Single-residue edits to a nanobody against a Hyphomicrobiales aldolase

Target, an aldolase from Hyphomicrobiales (possibly a single domain of it): MSTFDKREDTFEKTFVHEEELQFRAEARRNKLLGLWAAEKLGKSPEQARIYANDLVAAETAANASQIVLERVIKDFQAAGVDQSEHQVRRMMDELLATATAEIKAGK

Starting nanobody (VHH), numbered sequentially along the chain: EVQLVESGGGLVQTGDSLRLSCAASGSTFNILIMAWFRQAPGKQRELVARVASRGSTKYADFAKVRFTISRDTAKQTVYLQMSSLRPEDTAVYYCAVIEDDVLYWGQGTQVTVSS

Here is the predicted structure of the unmutated complex.
């Protein structure tokens, strides 16, 4: 490892962290949402992990959260889960804040 | 632990095309998102494009028209096809992946576009 400058390293990490933070936080938000939705759907722990990973994999460029929201709503409607679109949107917002906080805390 | 090997960078002229590749190895079965970032001298590293394992894509505004991201699931490889290159595209391009919410980075490949 070459010579280390603490100030420069901190500066570069801060800049990279903003883009990295957004990338990681959105992925984690979708994983957390998937685990929450899988619980409402009555899935086993292994099925919940698979469900959550599918949501992370469903992200799109145009409306990053819209496809994930629509997938959860469709699955809830098919299973008779009593959660409205508004409740799911609120959960998505709360989980993004949670994911962001966890990543900033080094988790 | 996922390891990323990038290739395809180089020196090209304005208007040229270039294809970057990044192969992932050592992964389990959970590479969920693959992405390209770039960092120009004196600038922050920025997202260029990303592709999810089910094929959905997202592009930065500057990349929407000129760049195409794709992945080959069998090879666990992500590509960035860059066309109509401009001097402002000069940067180190980094491959990144999300595996089970952990972010891994490649070493970077230099792309230089001369006028």
């Amino acid at each position: 490892m070459s010579t280390f400058d603490k100030r420069e390293d901190t500066f570069e990490k801060t800049f990279v962290h903003e883009e990295e933070l957004q990338f990681r936080a959105e992925a984690r938000r979708n994983k957390l949402l998937g685990l929450w939705a899988a619980e409402k759907l009555g899935k086993s722990p292994e099925q919940a992990r698979i469900y959550a990973n599918d949501l992370v994999a469903a992200e799109t460029a145009a409306n990053a959260s819209q496809i994930v929201l629509e997938r959860v709503i469709k699955d809830f409607q098919a299973a008779g889960v009593d959660q409205s679109e508004h409740q799911v949107r609120r959960m998505m917002d709360e989980l993004l804040a949670t994911a962001t906080a966890e990543i900033k805390a080094g988790k | 632990e996922v390891q990323l090997v990038e290739s395809g960078g180089g020196l090209v002229q304005t208007g040229d095309s270039l294809r970057l590749s990044c192969a992932a190895s050592g992964s389990t079965f959970n590479i969920l998102i693959m992405a390209w970032f770039r960092q120009a001298p004196g600038k922050q590293r920025e997202l260029v494009a990303r592709v999810a394992s089910r094929g959905s894509t997202k592009y930065a505004d500057f990349a929407k028209v000129r760049f195409t991201i794709s992945r080959d699931t069998a090879k666990q490889t992500v590509y960035l096809q860059m066309s109509s290159l401009r001097p402002e595209d000069t940067a180190v391009y980094y491959c990144a992946v999300i595996e089970d919410d952990v972010l891994y980075w490649g070493q970077g490949t230099q792309v230089t576009v001369s006028s």

All structures and changes in binding described here are computed predictions, and no measurement has confirmed them.

Step 1. R54L, in CDR2, scores below the starting design. Binder R54 rests against target A57 and lies near the like charge of target R71. Leucine would remove that repulsion, yet the variant cannot be placed reliably on the target. Arginine's reach or polarity may be worth more here than the nearby charge costs. The starting design remains the running best.

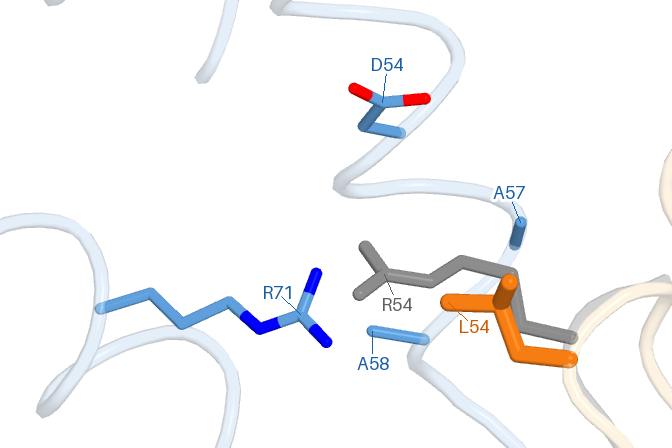
The R54L edit near target D54, A57, A58 and R71, with the old side chain in gray, the new one in orange and target residues in blue. Throughout, dashed lines are the polar contacts of just the one model drawn; a bond that most other predictions lack is treated as absent in the text.

Step 2. S56R, also in CDR2, makes the nanobody less likely to bind, by the model. Binder S56 hydrogen-bonds to the backbone of target E59 and lies against T60, both in a loop. With arginine, the modelled complex is too uncertain to read. A long side chain probably cannot reproduce the short-range bond of the serine hydroxyl, and the edit is dropped.

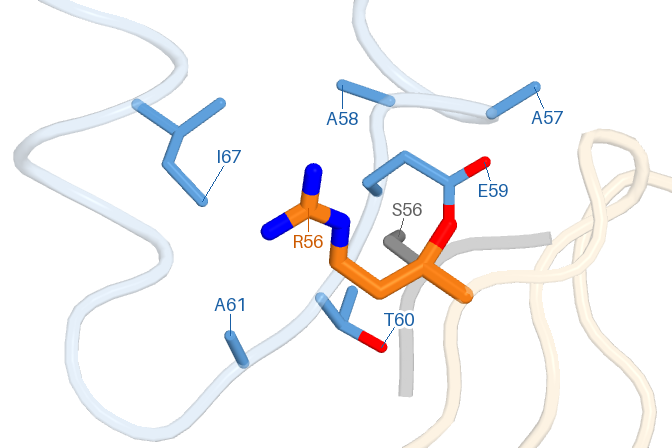
The S56R edit beside target A57, A58, E59, T60, A61 and I67.

Step 3. I33Y, in CDR1, is expected to reduce affinity. Binder I33 sits against target F23 and V56, a nonpolar patch formed by two helices. The tyrosine variant yields no dependable binding arrangement, perhaps because its ring is too large for the space between these surfaces. Isoleucine stays.

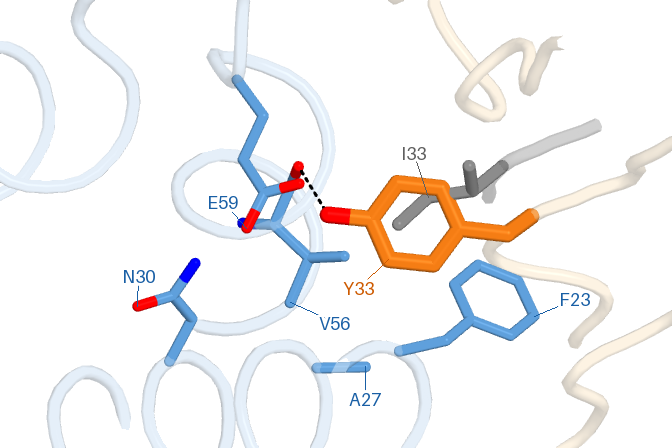
The I33Y edit with target F23, A27, N30, V56 and E59.

Step 4. D100G, in CDR3, scores below the running best. Binder D100 forms a salt bridge with target K31, which glycine cannot make, and the model finds no convincing placement for the variant. Loss of the charge pair is a plausible cause, although glycine may also loosen the loop. The edit is not kept.

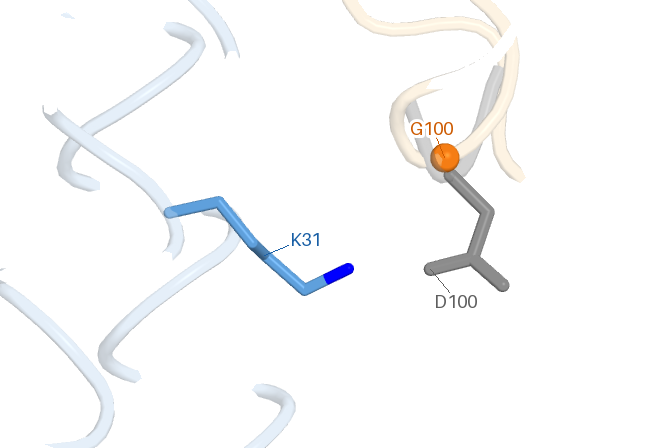
The D100G edit opposite target K31.

Step 5. With S56K in CDR2, the nanobody is less likely to bind, by the model. Lysine replaces the hydroxyl that bonds to the backbone of target E59, and the position of the binder becomes uncertain, as with arginine. Both results suggest that a long cation is a poor substitute for serine, even beside a target glutamate. Serine is retained.

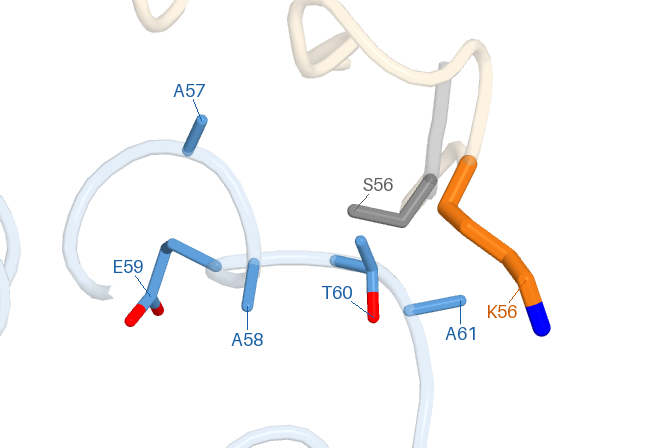
The S56K edit beside target A57, A58, E59, T60 and A61.

Step 6. D101G, in CDR3, is expected to reduce affinity. Binder D101 pairs with target R28, and the glycine variant gives no trustworthy complex. Together with step 4, this suggests that the acidic pair in CDR3 helps locate the binder against the basic side of the target helix, though added flexibility could again contribute. The starting design is still the running best.

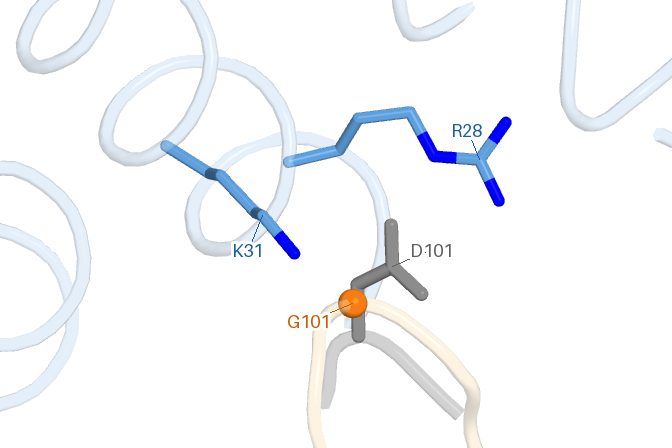
The D101G edit opposite target R28 and K31.

Step 7. K58R, in CDR2, scores above the running best. Binder K58 only leans on target A61. R58 keeps that contact and adds salt bridges with target E26 and E59, along with a hydrogen bond to the A61 backbone. Since both residues are positive, the gain probably comes from the longer reach of arginine and its guanidinium group, which can donate hydrogen bonds in several directions. The K58R design becomes the running best.

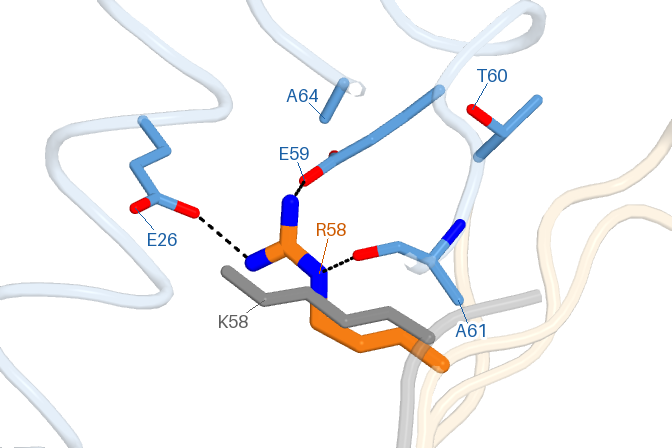
The K58R edit among target E26, E59, T60, A61 and A64.

Step 8. L103F, in CDR3, is expected to enhance affinity. Binder L103 and its replacement lie against the same target residues, E20, F23 and R24. Elsewhere, binder F37 loses contact with target E19, and binder D101 loses its salt bridge with target R28. These changes do not explain the gain, but a broad ring may cover target F23 and the aliphatic parts of its neighbors better than leucine does. The running best now carries K58R and L103F.

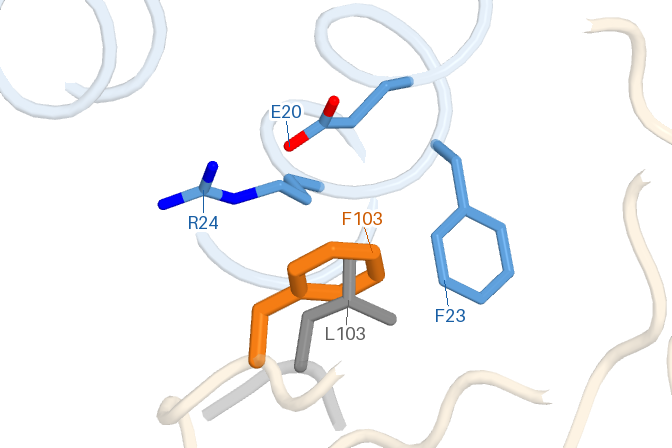
The L103F edit against target E20, F23 and R24.

Step 9. I33L, in CDR1, scores about level with the running best. Leucine preserves the contacts of isoleucine with target F23 and V56, while binder framework residues Q44 and R45 lose theirs with target F15 and V16. The site appears to accept either aliphatic shape at this size, and those framework contacts seem to matter little. With no clear gain, I33 stays.

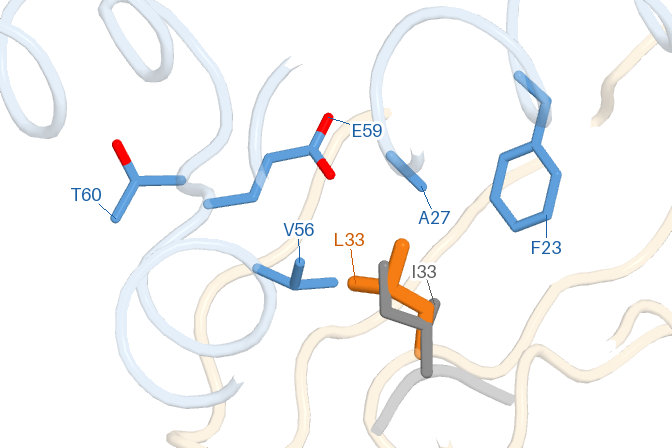
The I33L edit with target F23, A27, V56, E59 and T60.

Step 10. F29E, in CDR1, makes the nanobody more likely to bind, by the model. Binder F29 lies against target R49, whereas E29 has no persistent target partner. Binder D101 gains a salt bridge with target K31, while binder Q44, R45 and A52 lose their contacts with target F15, V16 and A57, respectively. No direct contact accounts for the result, so the effect may be indirect, through a small shift in how the binder sits. F29E joins K58R and L103F in the running best.

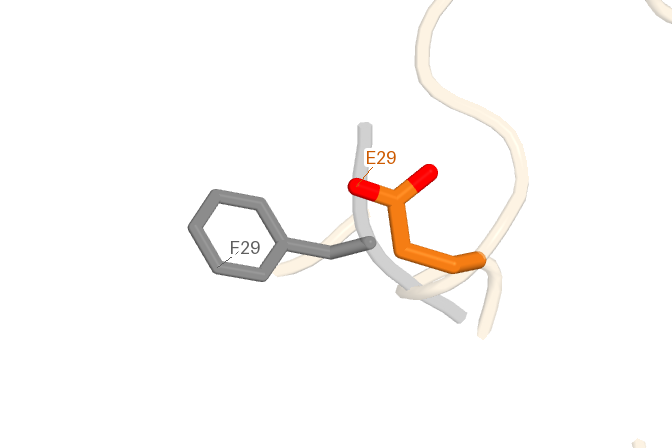
The F29E edit, with the F29 binder superposed on the E29 pose and no target residue near enough to draw.

Step 11. I33F, in CDR1, scores far below the running best. The contacts of binder I33 with target F23 and V56 give way to a complex that the model cannot settle. Phenylalanine lacks the hydroxyl of tyrosine, so polarity alone is unlikely to explain step 3. With leucine tolerated and both rings disfavored, size or shape is the likelier limit, and the edit is discarded.

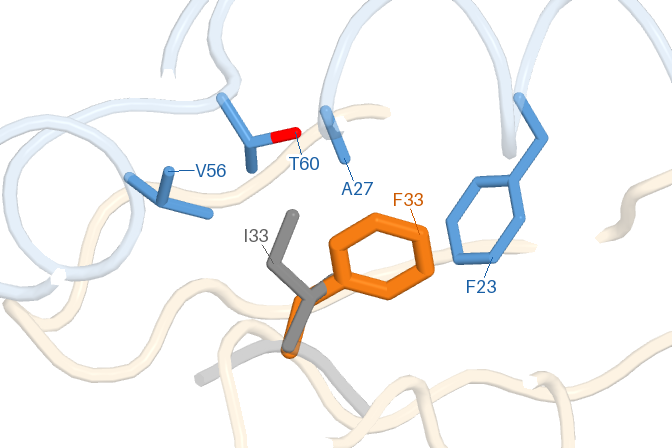
The I33F edit, with the variant superposed on the earlier design's pose, beside target F23, A27, V56 and T60.

Step 12. S56T, in CDR2, is expected to reduce affinity. In the running best, binder S56 lies against target E59 and hydrogen-bonds to it and to the backbone of T60 and A61. Threonine instead bonds to the backbone of target A58 and only rests against T60 and A61. Binder A52 regains target A57, but binder D101 loses its bridge to target K31. Even one added methyl group seems enough to displace the hydroxyl from its partners, so serine stays.

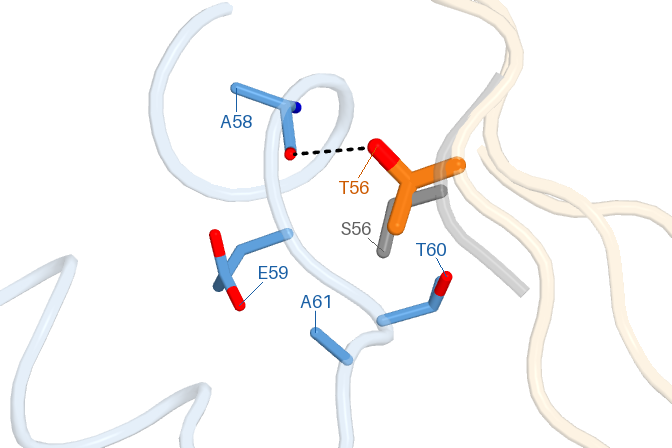
The S56T edit beside target A58, E59, T60 and A61.

Step 13. N30D, in CDR1, leaves the nanobody less likely to bind, by the model. Binder N30 only grazes target R49 and N53, and aspartate makes no lasting contact despite the nearby arginine. In CDR2, S56 gains a hydrogen bond to target T60 but loses the one to E59, and R54 loses its backbone bond to target A57 and its contact with A58. The cost may lie in these shifts, although their link to position 30 is unclear. The edit is not carried forward.

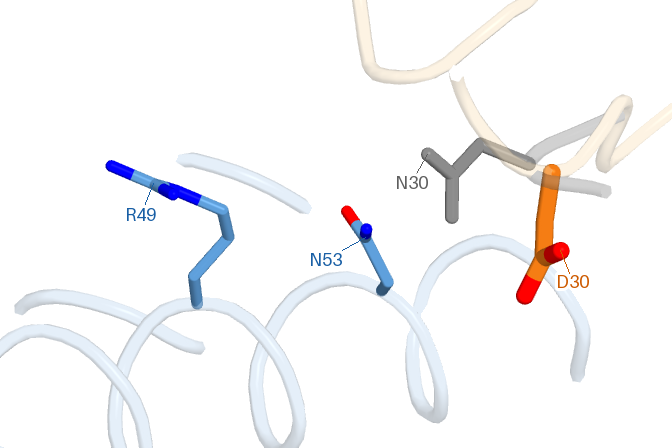
The N30D edit near target R49 and N53.

Step 14. S56P, in CDR2, scores below the running best. Proline bonds to target T60 through its backbone and touches A61, but has no hydroxyl to sustain the serine's network. Binder A52 picks up target A57, while binder R54 loses its packing against target A57 and A58, and binder R58 no longer rests on target A61. A small side chain is apparently not sufficient, and the rigid ring may also reshape CDR2. The running best is unchanged.

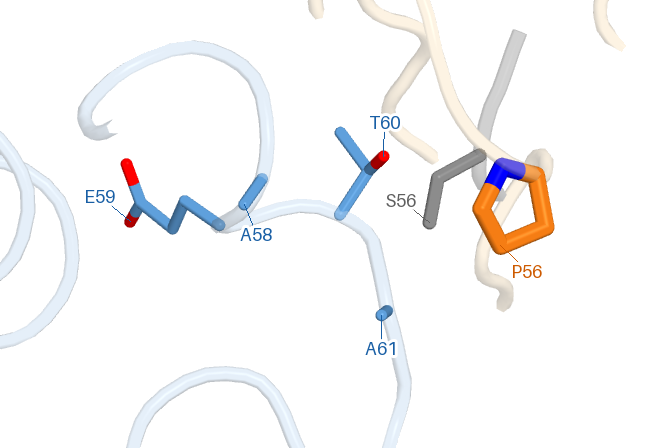
The S56P edit beside target A58, E59, T60 and A61.

Step 15. A52L, in CDR2, is expected to reduce affinity sharply. Binder A52 sits against target T60, whereas leucine meets E59. The backbone hydrogen bond between binder R54 and target A57 disappears, as do the bond from binder S56 to target E59 and the contact of binder R58 with target A62. The larger side chain probably wedges CDR2 away from the target loop, so alanine is kept.

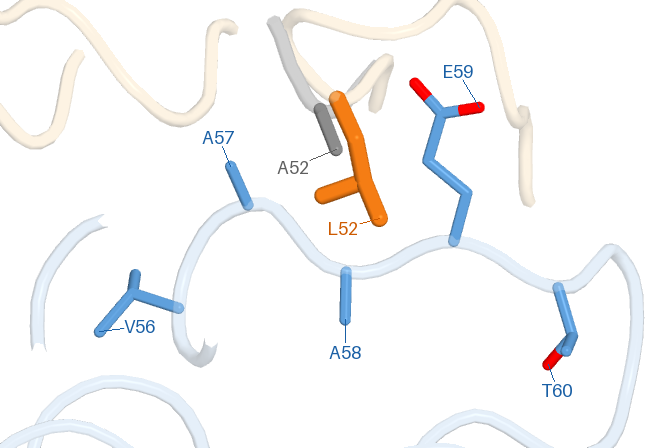
The A52L edit with target V56, A57, A58, E59 and T60.

Step 16. F103L, which restores the original CDR3 residue, scores below the running best. Leucine again touches the same target residues as phenylalanine, E20, F23 and R24. However, binder D100 loses a hydrogen bond to target N53, binder D101 its bridge to target K31, and binder R58 its contact with target A62. The ring is thus preferred both with and without F29E, possibly because it seats CDR3 more firmly on the helix. F103 stays.

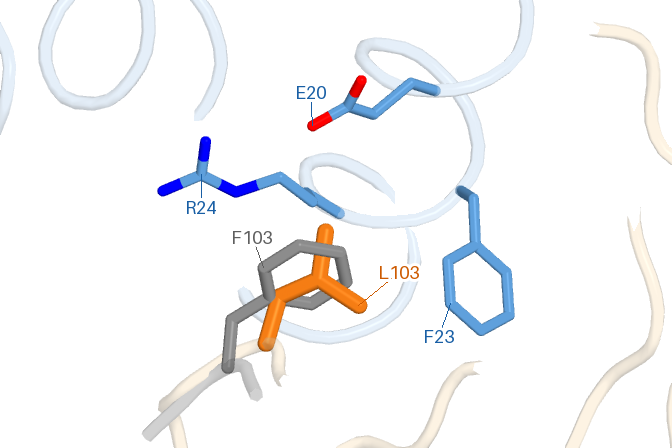
The F103L edit against target E20, F23 and R24.

Step 17. I98L, in CDR3, makes the nanobody much less likely to bind, by the model. Binder I98 presses on target F23, whereas leucine leaves that ring and only brushes target A27 and V56. Binder R50 exchanges its salt bridge with target E26 for one with E59, binder I33 loses target V56, and binder R54 loses its backbone bond to target A57. Unlike position 33, this site seems to need the branching of isoleucine close to the backbone. The edit is rejected.

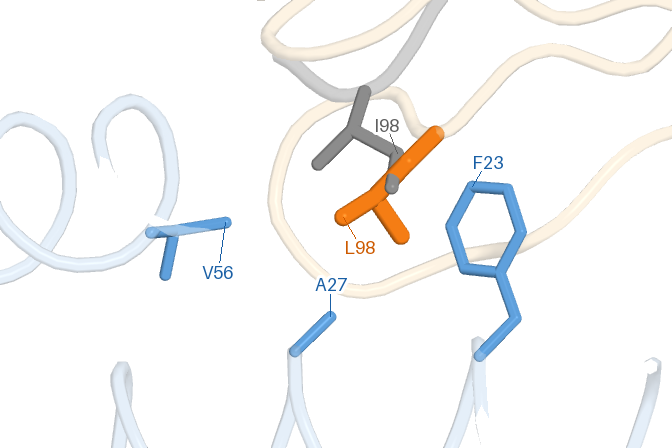
The I98L edit with target F23, A27 and V56.

Step 18. S56L, in CDR2, scores far below the running best. In place of the serine's network, leucine offers only a hydrogen bond from its backbone to target T60. Binder A52 gains target A57, but binder R54 loses its backbone bond to that residue and its contact with A58, and binder R58 loses the bridge to target E26. Nonpolar bulk here appears to unsettle much of CDR2, and serine remains.

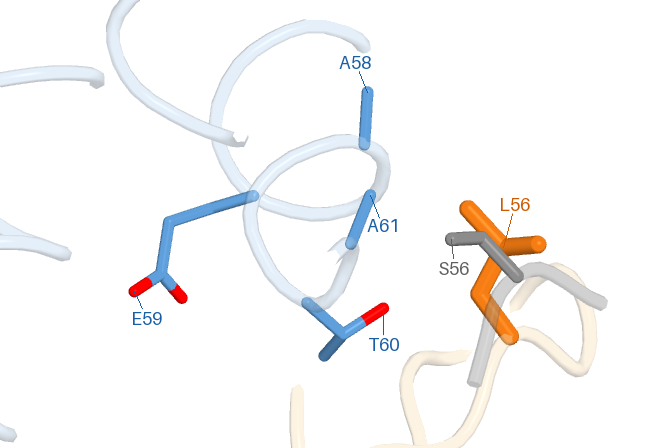
The S56L edit beside target A58, E59, T60 and A61.

Step 19. For S56Y, in CDR2, a large reduction in affinity is expected. Tyrosine rests on target T60 and makes none of the serine's hydrogen bonds, presumably because its hydroxyl lies too far from the backbone. Binder A52 again gains target A57, while binder R54 loses its backbone bond to A57 and its contact with A58, and binder R58 loses target A62. The edit is dropped.

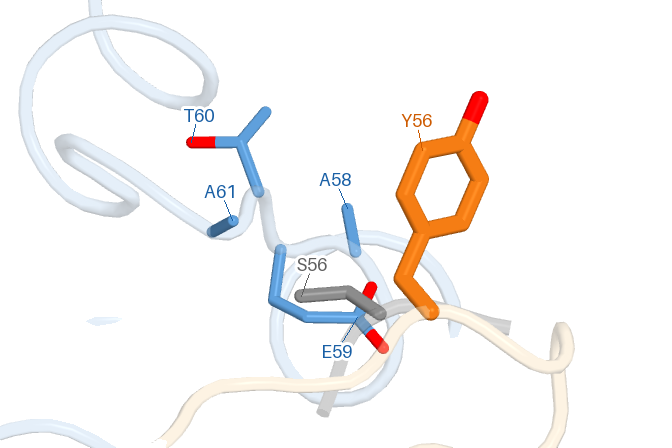
The S56Y edit beside target A58, E59, T60 and A61.

The best design overall is that of step 10, carrying F29E, K58R and L103F. It scores far above the starting design, and its interface is predicted with confidence.

Final nanobody: EVQLVESGGGLVQTGDSLRLSCAASGSTENILIMAWFRQAPGKQRELVARVASRGSTRYADFAKVRFTISRDTAKQTVYLQMSSLRPEDTAVYYCAVIEDDVFYWGQGTQVTVSS

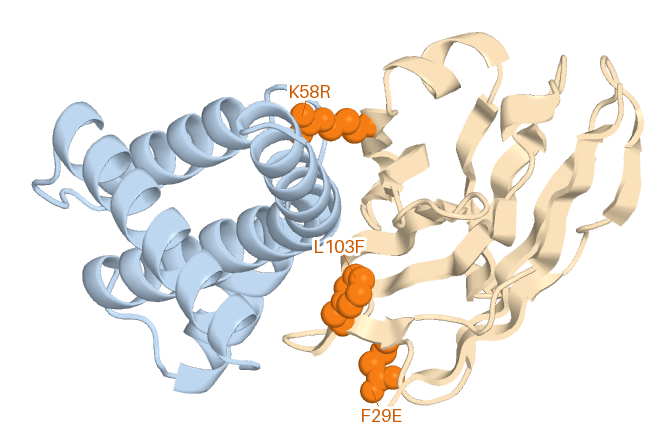
The final complex, with the target in pale blue, the binder in pale orange and the side chains that differ from the start as orange spheres.

The predictions favor a binder that closely covers the nonpolar patch around target F23 and V56. Binder I33, A35, F37, R50, I98 and F103 surround target F23, and binder L32 joins I33 on target V56. The preferred side chains are isoleucine or leucine at 33, isoleucine at 98 and phenylalanine at 103.

Around this patch, the model favors complementary charges. Binder R50 and R58 pair with target E26, binder R54 with target D54, and binder D100 and D101 with target K31. Against the target segment from A57 to A62, it favors a close-fitting CDR2, with alanine at 52 and the short hydroxyl of serine at 56. Glutamate is preferred to phenylalanine at binder position 29, although it has no stable target partner.

The changes to avoid, according to the predictions, are aromatic rings at binder position 33, leucine at 52, 54 or 98, glycine in place of the CDR3 aspartates, and aspartate at 30. Every replacement tried for binder S56 is also disfavored, whether basic, nonpolar, aromatic or as conservative as threonine.